Mutating a minibinder against an FeS cluster biogenesis domain

A phenylalanine sat in a helical stretch of the target, an FeS cluster biogenesis domain-containing protein, with a tyrosine about one turn away and glycine-rich loops nearby. An 80-residue helical minibinder faced this site. Nothing was measured: all structures and outcomes came from computational prediction.

Target sequence: MVKMTIEADALNLLEKRGYSKFPLLLIVDGGGGDYSIEGGSCSLGADYSIIALDTRQTDSRYPIEIQTNTDLKIYTSDYDLAFLGDNLVLYIKDTTLHLRNDGGLLTGNVKLAKASDIAEAAKRGQLYDKNC

Starting binder: MSFLYEIIEKVAKEYDVKDPELLEEVAEKAMIVYRYEYEEYKKNGMSKEDYEKFKKKVEKLVASLAINYFRIYLKKNKNQ

In silico complex, binder last:
């Protein structure tokens, strides 16, 4: 069972930015796939993204629910799970969204994106996130 | 797949991890990552540019995977 504690400041950020209405995906983004927001390898290590779906319907490719201390519905896949580890914590530090596990920090910059915005950028042949 | 083992061994040396069962588990997960990313490389057309993106992506992901497993392992053993 995968568990994640979402600290209050992180939950508030997600709610303020509209990430509490529909199911979320927690994914590892290597620069490909339907929910990728990175077109190249700009970051050191694996990139982590929280993707808001655009309906209440989940994506069957991500069938594993992450148990949280909130009402948010967050899902992942067996592939992504290998990068997540035990006892995840999502929190704010230095104004950015961080993710850690029992082994330590996974990322200090969890990316946020809405599935509809990623799909729109893809139709135009553009990257959703151009941060390099 | 010798470059997967090279990545894992390099990270294992950096973290001073020698446990053969752990190294084998990480290698099995790394192979899953390789196979998944190879299918994406095939779908993209297998150009020279796509191959370099595929290889760079796999190297990055496998290193991250190994670090994650080893840090958890070391934290667990350090607390004993």
């Amino acid at each position: 069972m995968v568990k994640m504690t979402i600290e209050a400041d992180a939950l508030n950020l997600l709610e303020k930015r509209g990430y509490s209405k529909f199911p979320l995906l927690l994914i590892v983004d290597g620069g490909g796939g339907d929910y990728s927001i990175e077109g190249g390898s700009c970051s050191l290590g694996a990139d982590y993204s929280i993707i808001a779906l655009d309906t209440r319907q989940t994506d069957s490719r991500y069938p594993i629910e992450i148990q949280t201390n909130t009402d948010l519905k967050i899902y992942t896949s067996d592939y992504d799970l290998a990068f997540l580890g035990d006892n995840l914590v999502l929190y704010i530090k230095d104004t950015t969204l961080h993710l850690r596990n029992d082994g330590g920090l996974l990322t200090g910059n969890v990316k946020l994106a809405k599935a509809s915005d990623i799909a729109e950028a893809a139709k135009r042949g553009q990257l959703y996130d151009k941060n390099c | 797949m010798s470059f997967l083992y090279e990545i894992i061994e390099k990270v294992a040396k950096e973290y001073d991890v020698k446990d053969p069962e752990l190294l084998e588990e990480v290698a099995e997960k790394a192979m899953i990552v390789y196979r998944y990313e190879y299918e994406e490389y095939k779908k993209n057309g297998m150009s020279k540019e796509d191959y370099e993106k595929f290889k760079k992506k796999v190297e990055k992901l496998v290193a991250s995977l190994a670090i994650n497993y080893f840090r958890i392992y070391l934290k667990k053993n350090k607390n004993q």

The binder met the target with its second and third helices. Each variant was made from the running best, initially the starting design, and compared with it.

The first variant changed binder Lys60 to Asn and Arg71 to Asn, both on helix 3. The lysine had a salt bridge to target Asp47 and a hydrogen bond to Ser41, while the arginine reached target Gly103 and the Leu105 backbone. With both mutations in place, the binder was predicted to bind about as well. Asn60 held no steady contact and Asn71 kept only Gly103, suggesting that the lost polar links contributed little.

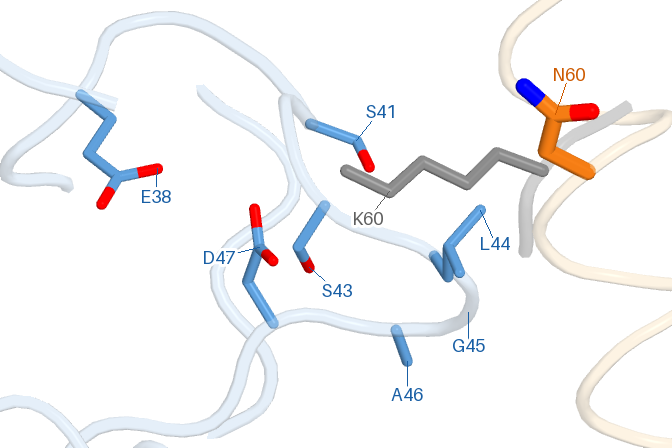
Lys60 to Asn near target Ser41, Gly45 and Asp47, with the old side chain gray, the new one orange and target residues blue. Dashes in these pictures mark polar contacts in a single prediction; the text goes by what most predictions agree on, which may be fewer bonds.

Binder Lys56, which grazed target Ser41, went to Asn, and Asn68, hydrogen-bonded to target Asn101, went to Asp. Predicted affinity turned out lower. The complex could not be placed with confidence, leaving no contacts to interpret. Both mutations made the binder more negative, possibly a drawback near the target's several aspartates.

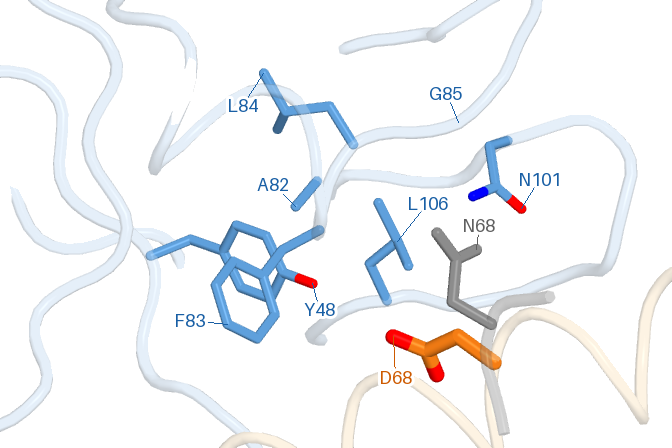
Asn68 to Asp near target Phe83, Asn101 and Leu106.

Next came Glu37 to Asp on helix 2 and Leu61 to Phe on helix 3. The glutamate had hydrogen-bonded to target Tyr79, and the leucine had rested against target Phe83. This variant gave a predicted loss, again without a reliable binding pose. The shorter acid may have fallen short of the tyrosine, or the new ring may have crowded Phe83.

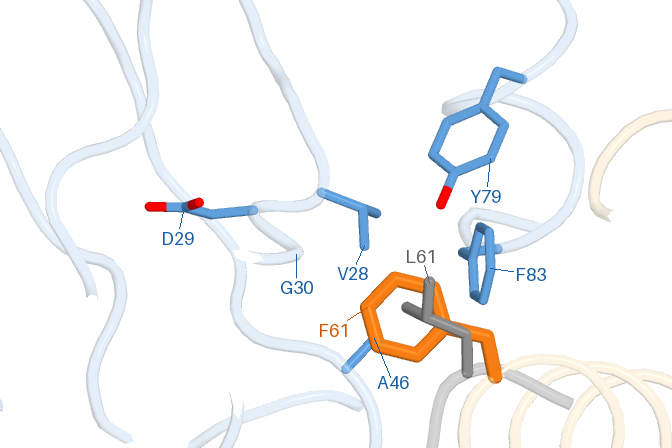
Leu61 to Phe near target Tyr79 and Phe83.

Binder Tyr36, lying against target Tyr79, became His, and Asn77, with no lasting target contact, became Gln. With these in place, the binder was expected to bind better. His36 kept the Tyr79 contact, Gln77 stayed clear, and binder Lys57 gained a hydrogen bond to the target Gly30 backbone. The contacts did not single out either mutation, and both were carried into the new running best.

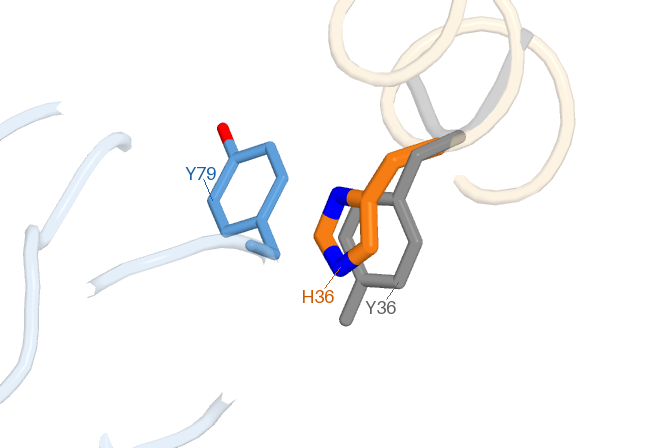
Tyr36 to His beside target Tyr79.

Lys60 to Phe was tried alone, replacing a binder lysine that contacted target Gly45 and Asp47. Computed affinity was essentially unchanged. The ring settled against target Leu44, and binder Ser64 lost its hydrogen bond to the target Ala46 backbone. The salt bridge again seemed dispensable.

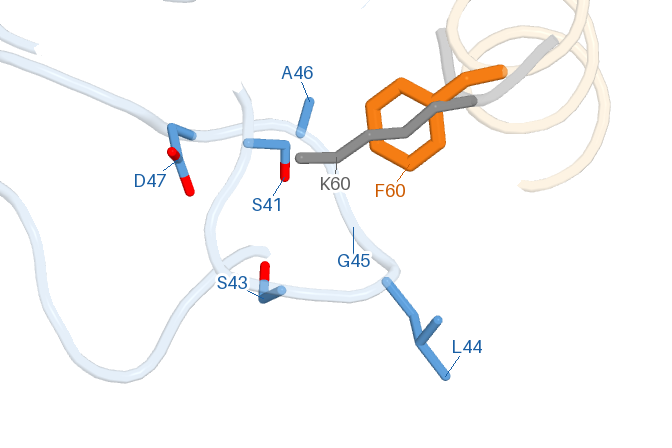
Lys60 to Phe near target Leu44, Gly45 and Asp47.

Another variant combined Lys57 to Arg with Leu65 to Ala. The binder lysine had bonded to the backbone of target Gly30 and Gly31, and the leucine had touched target Ala82 and Phe83. The prediction was parity. Arg57 kept the Gly30 bond and Ala65 still met both of the leucine's partners, while binder Ile32 and Ser64 gained contacts with target Tyr79 and Phe83, respectively. Position 65 apparently did not need a large side chain.

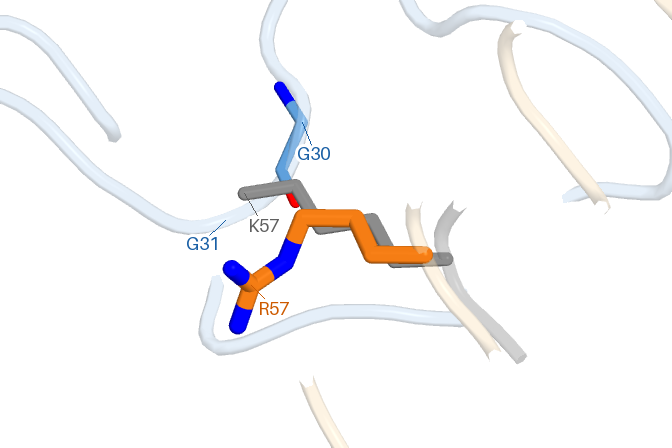
Lys57 to Arg beside target Gly30 and Gly31.

Binder Glu40, at the fringe of target Gly32 and Gly33, went to Met, and Lys60, still contacting target Gly45 and Asp47, went to Arg. The modelled binder held the target about equally well. Met40 lay against Gly32, and Arg60 kept the Gly45 backbone bond without the salt bridge. These small exchanges at the rim probably mattered little.

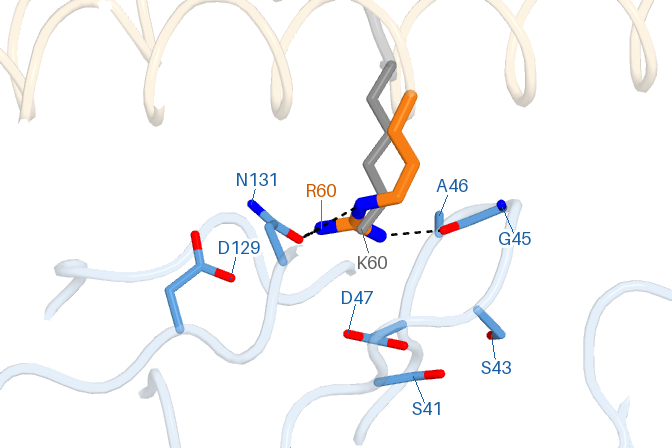
Lys60 to Arg near target Gly45 and Asp47.

Ser64 to Ile and Leu65 to Val altered adjacent positions on helix 3. The serine had touched target Gly45 and bonded to the Ala46 backbone, and the leucine had covered target Ala82 and Phe83. Predicted affinity came out far higher. Ile64 now pressed on Phe83, Val65 retained both contacts, and binder Ile32 met target Asp78 and Tyr79. Branched hydrophobic side chains probably fitted around the phenyl ring better than the serine and leucine had, although their shares were not separable. Both joined the running best.

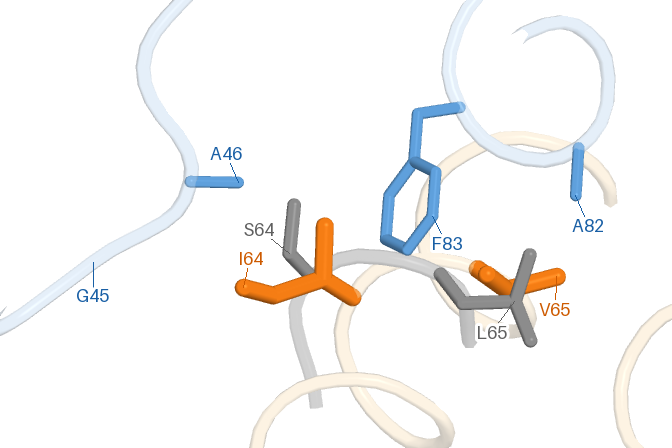
Ser64 to Ile and Leu65 to Val near target Ala46, Ala82 and Phe83.

Lys10 to Arg changed a helix 1 residue with no steady hold on the target. The variant was predicted to be on a par with the running best. Arg10 also stayed away from the target, and the charge was conserved.

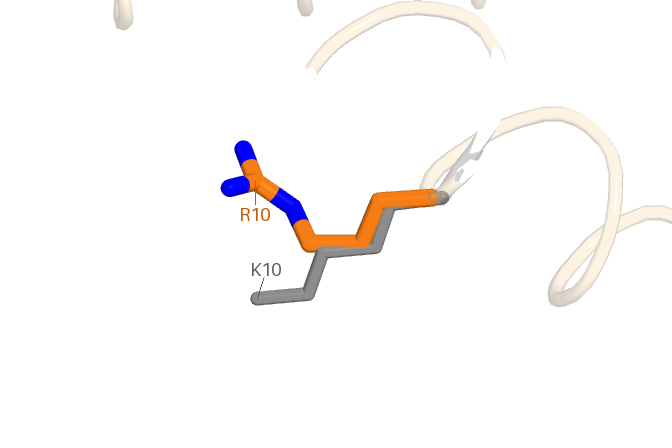
Lys10 to Arg, with no target residue close enough to draw.

Binder Ile32, against target Asp78 and Tyr79, became Tyr, while Lys60, now bonded to the target Leu44 backbone, became Leu. With this pair, the binder was expected to bind worse. Tyr32 kept both neighbors, but Leu60 only brushed the loop, and binder Tyr69 and Ile72 lost contacts with target Leu81, Gly85 and Asp102. Since position 60 had tolerated other changes, a bulky ring at 32 shifting the binder was a reasonable but unproven explanation.

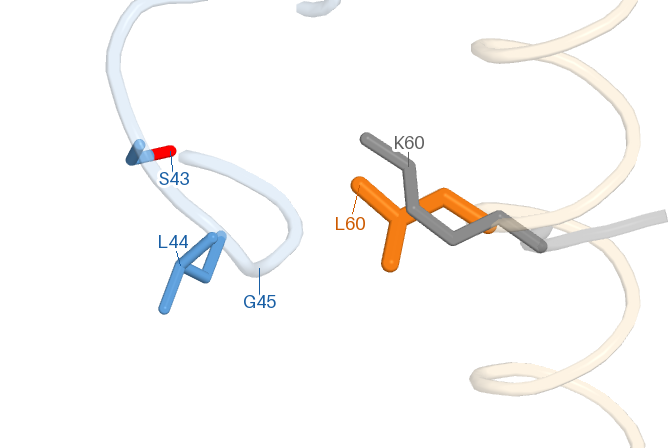
Lys60 to Leu near target Leu44 and Gly45.

Lys29 to Leu was paired with His36 to Tyr on helix 2. The binder lysine had skimmed target Ala82, and the histidine had leaned on target Tyr79. Modelled affinity stayed about the same. Leu29 made fuller contact with Ala82, and Tyr36 added a hydrogen bond to target Asp78, but neither addition seemed to count for much.

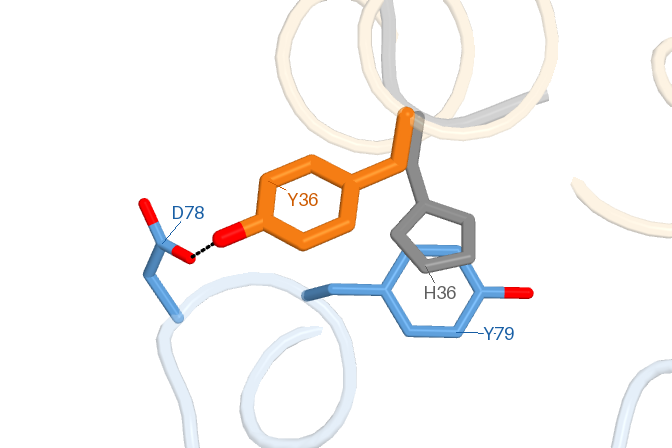
His36 to Tyr beside target Asp78 and Tyr79.

His36 to Tyr was then made alone, at the same contact with target Tyr79. The computed result was parity. Tyr36 kept that contact, this time without the Asp78 bond. Either ring evidently served here, which cautioned against crediting the earlier gain to histidine alone.

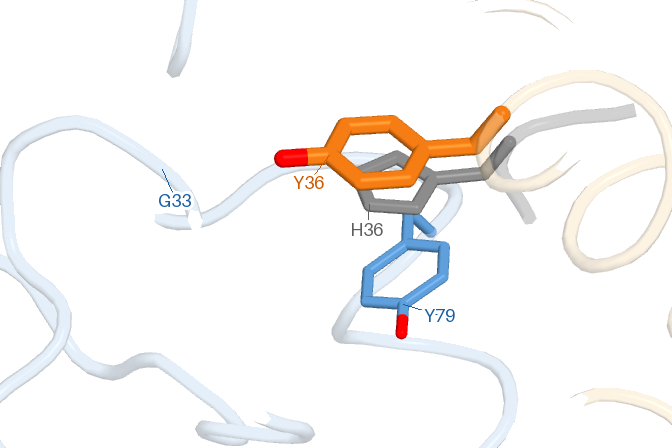
His36 to Tyr near target Gly33 and Tyr79.

Binder Val33, touching both target Tyr79 and Phe83, went to Leu, and Lys60, against target Leu44, went to Thr. So mutated, the binder was predicted to bind far worse. Leu33 still touched both rings, and Thr60 had almost no contact. A longer side chain may have been too much for the space beside the rings, but the contacts did not show this, and the threonine could have contributed.

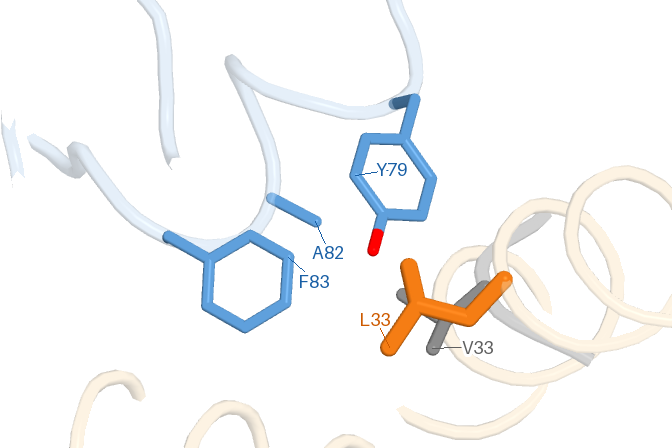
Val33 to Leu near target Tyr79, Ala82 and Phe83.

Leu61 to Glu put an acid where the binder leucine had rested on target Phe83. Predicted affinity turned out higher. Glu61 kept the Phe83 contact and also lay against target Tyr79 and hydrogen-bonded to it. Its methylene groups probably supplied nonpolar contact while its carboxylate accepted a bond from the tyrosine hydroxyl. This single mutation was carried forward.

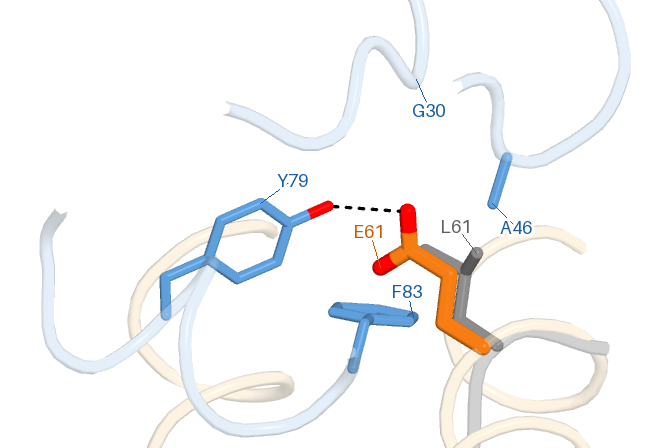
Leu61 to Glu near target Tyr79 and Phe83.

Ile32 to Trp was combined with Lys75 to His. The binder isoleucine had contacted target Asp78 and Tyr79, and the lysine had just reached target Asp102 and Gly103. The variant gave a large predicted loss. Trp32 kept Asp78 but lost Tyr79, while His75 gained a bond to the Asp102 backbone. Both variants with an aromatic at 32 had now fared worse, suggesting limited room, although each carried a second mutation.

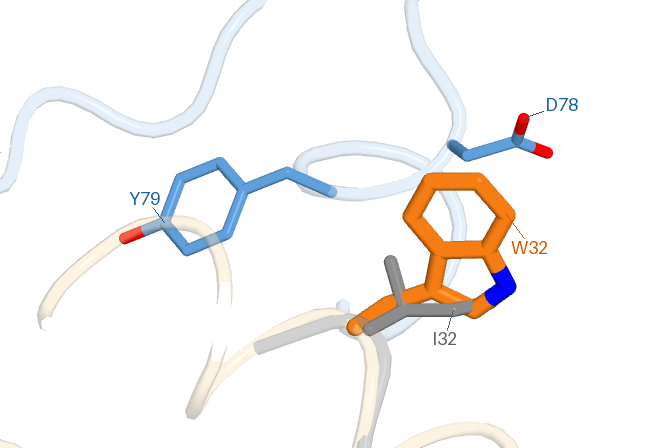
Ile32 to Trp beside target Asp78 and Tyr79.

Met46 to Glu changed a binder loop residue that had no regular target partner. With it in place, the binder was expected to bind much as before. Glu46 found no partner either, so the added charge was probably too remote to matter.

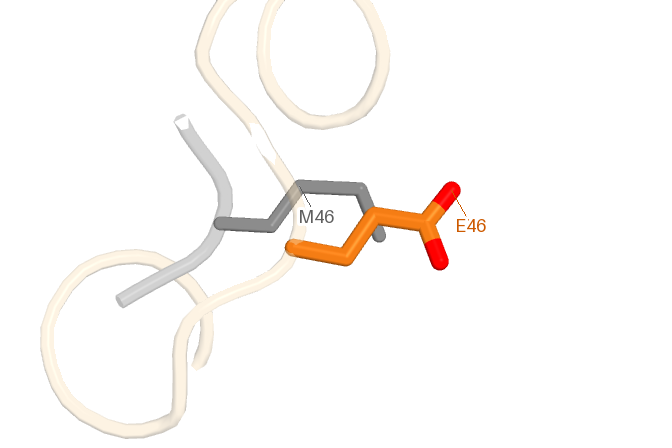
Met46 to Glu, with no target residue near enough to show.

Binder Pro20, away from the interface, became Lys, and Tyr69, which bonded to the target Leu81 backbone and touched Ala82 and Gly85, became Ala. Computed affinity was about unchanged. Neither new residue held a contact. Binder Asn68 traded target Asn101 for the Phe83 backbone, and Arg71 bonded to the target Leu105 backbone, perhaps compensating for the missing ring.

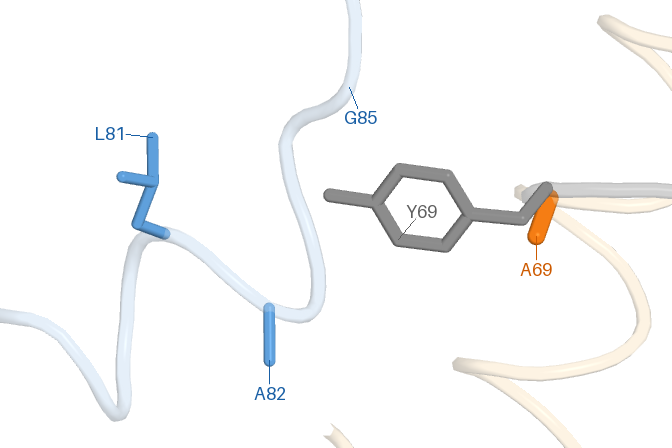
Tyr69 to Ala near target Leu81, Ala82 and Gly85.

Glu61 to Val came with Arg71 to Thr. The binder glutamate had engaged target Tyr79 and Phe83, and the arginine had lain against target Gly103. The prediction was a large loss. Val61 kept only Phe83, and Thr71 hardly reached Gly103. Losing the Tyr79 bond and contact was the likelier cause, given the earlier gain with glutamate and the tolerance of Asn71, though the mutations were not separated.

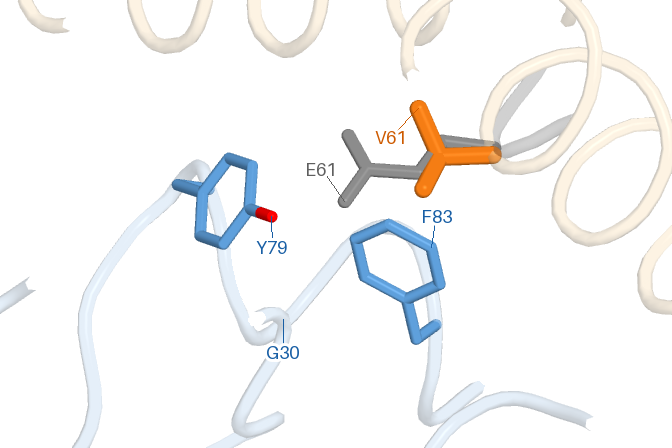
Glu61 to Val near target Tyr79 and Phe83.

Lys29 to Leu was made alone, where the binder lysine had only grazed target Ala82. The binder was predicted to bind about the same. Leu29 sat more closely against Ala82, while binder Tyr69 lost that contact and moved its backbone bond from target Leu81 to Gly85. The changes may simply have offset one another.

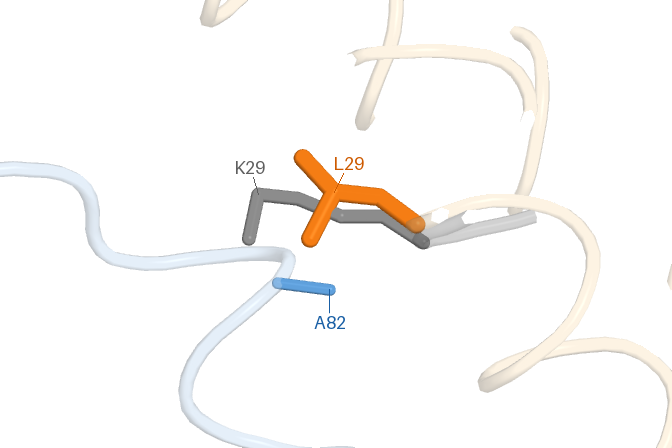
Lys29 to Leu beside target Ala82.

The overall best carried Tyr36 to His, Leu61 to Glu, Ser64 to Ile, Leu65 to Val and Asn77 to Gln. It was predicted to bind far better than the start, with a confidently modelled interface.

Final binder: MSFLYEIIEKVAKEYDVKDPELLEEVAEKAMIVYRHEYEEYKKNGMSKEDYEKFKKKVEKEVAIVAINYFRIYLKKQKNQ

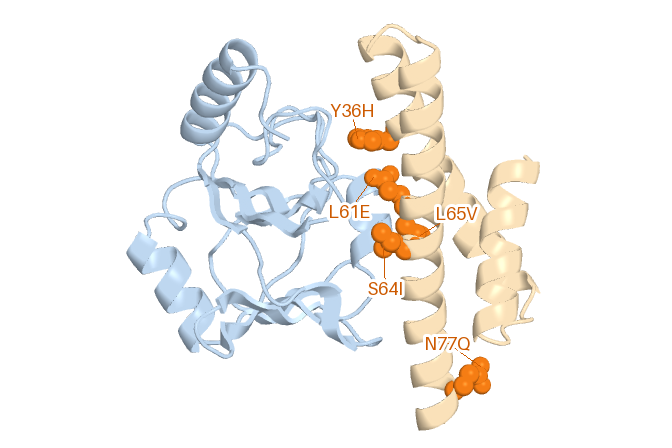
The final complex, with the target pale blue, the binder pale orange and side chains that differ from the start as orange spheres.

The predictions favored a close fit around target Tyr79 and Phe83. Phe83 was best served by compact hydrophobic side chains, namely binder Val33, Ile64 and Val65. Tyr79 suited hydrogen-bond acceptors with reach, binder Glu37 and Glu61, alongside Ile32 and either His or Tyr at 36. Binder Lys57, Asn68, Tyr69, Arg71, Ile72 and Lys76 lined the rim, where several substitutions were tolerated and an extra contact did not reliably help.

The predictions argued against aromatics at binder position 32, Leu at 33, Phe or Val at 61, and Asp at 37 or 68, though each was seen only alongside another mutation. Overall, they favored modestly sized nonpolar side chains against the target's two rings, with glutamates placed to reach the tyrosine hydroxyl.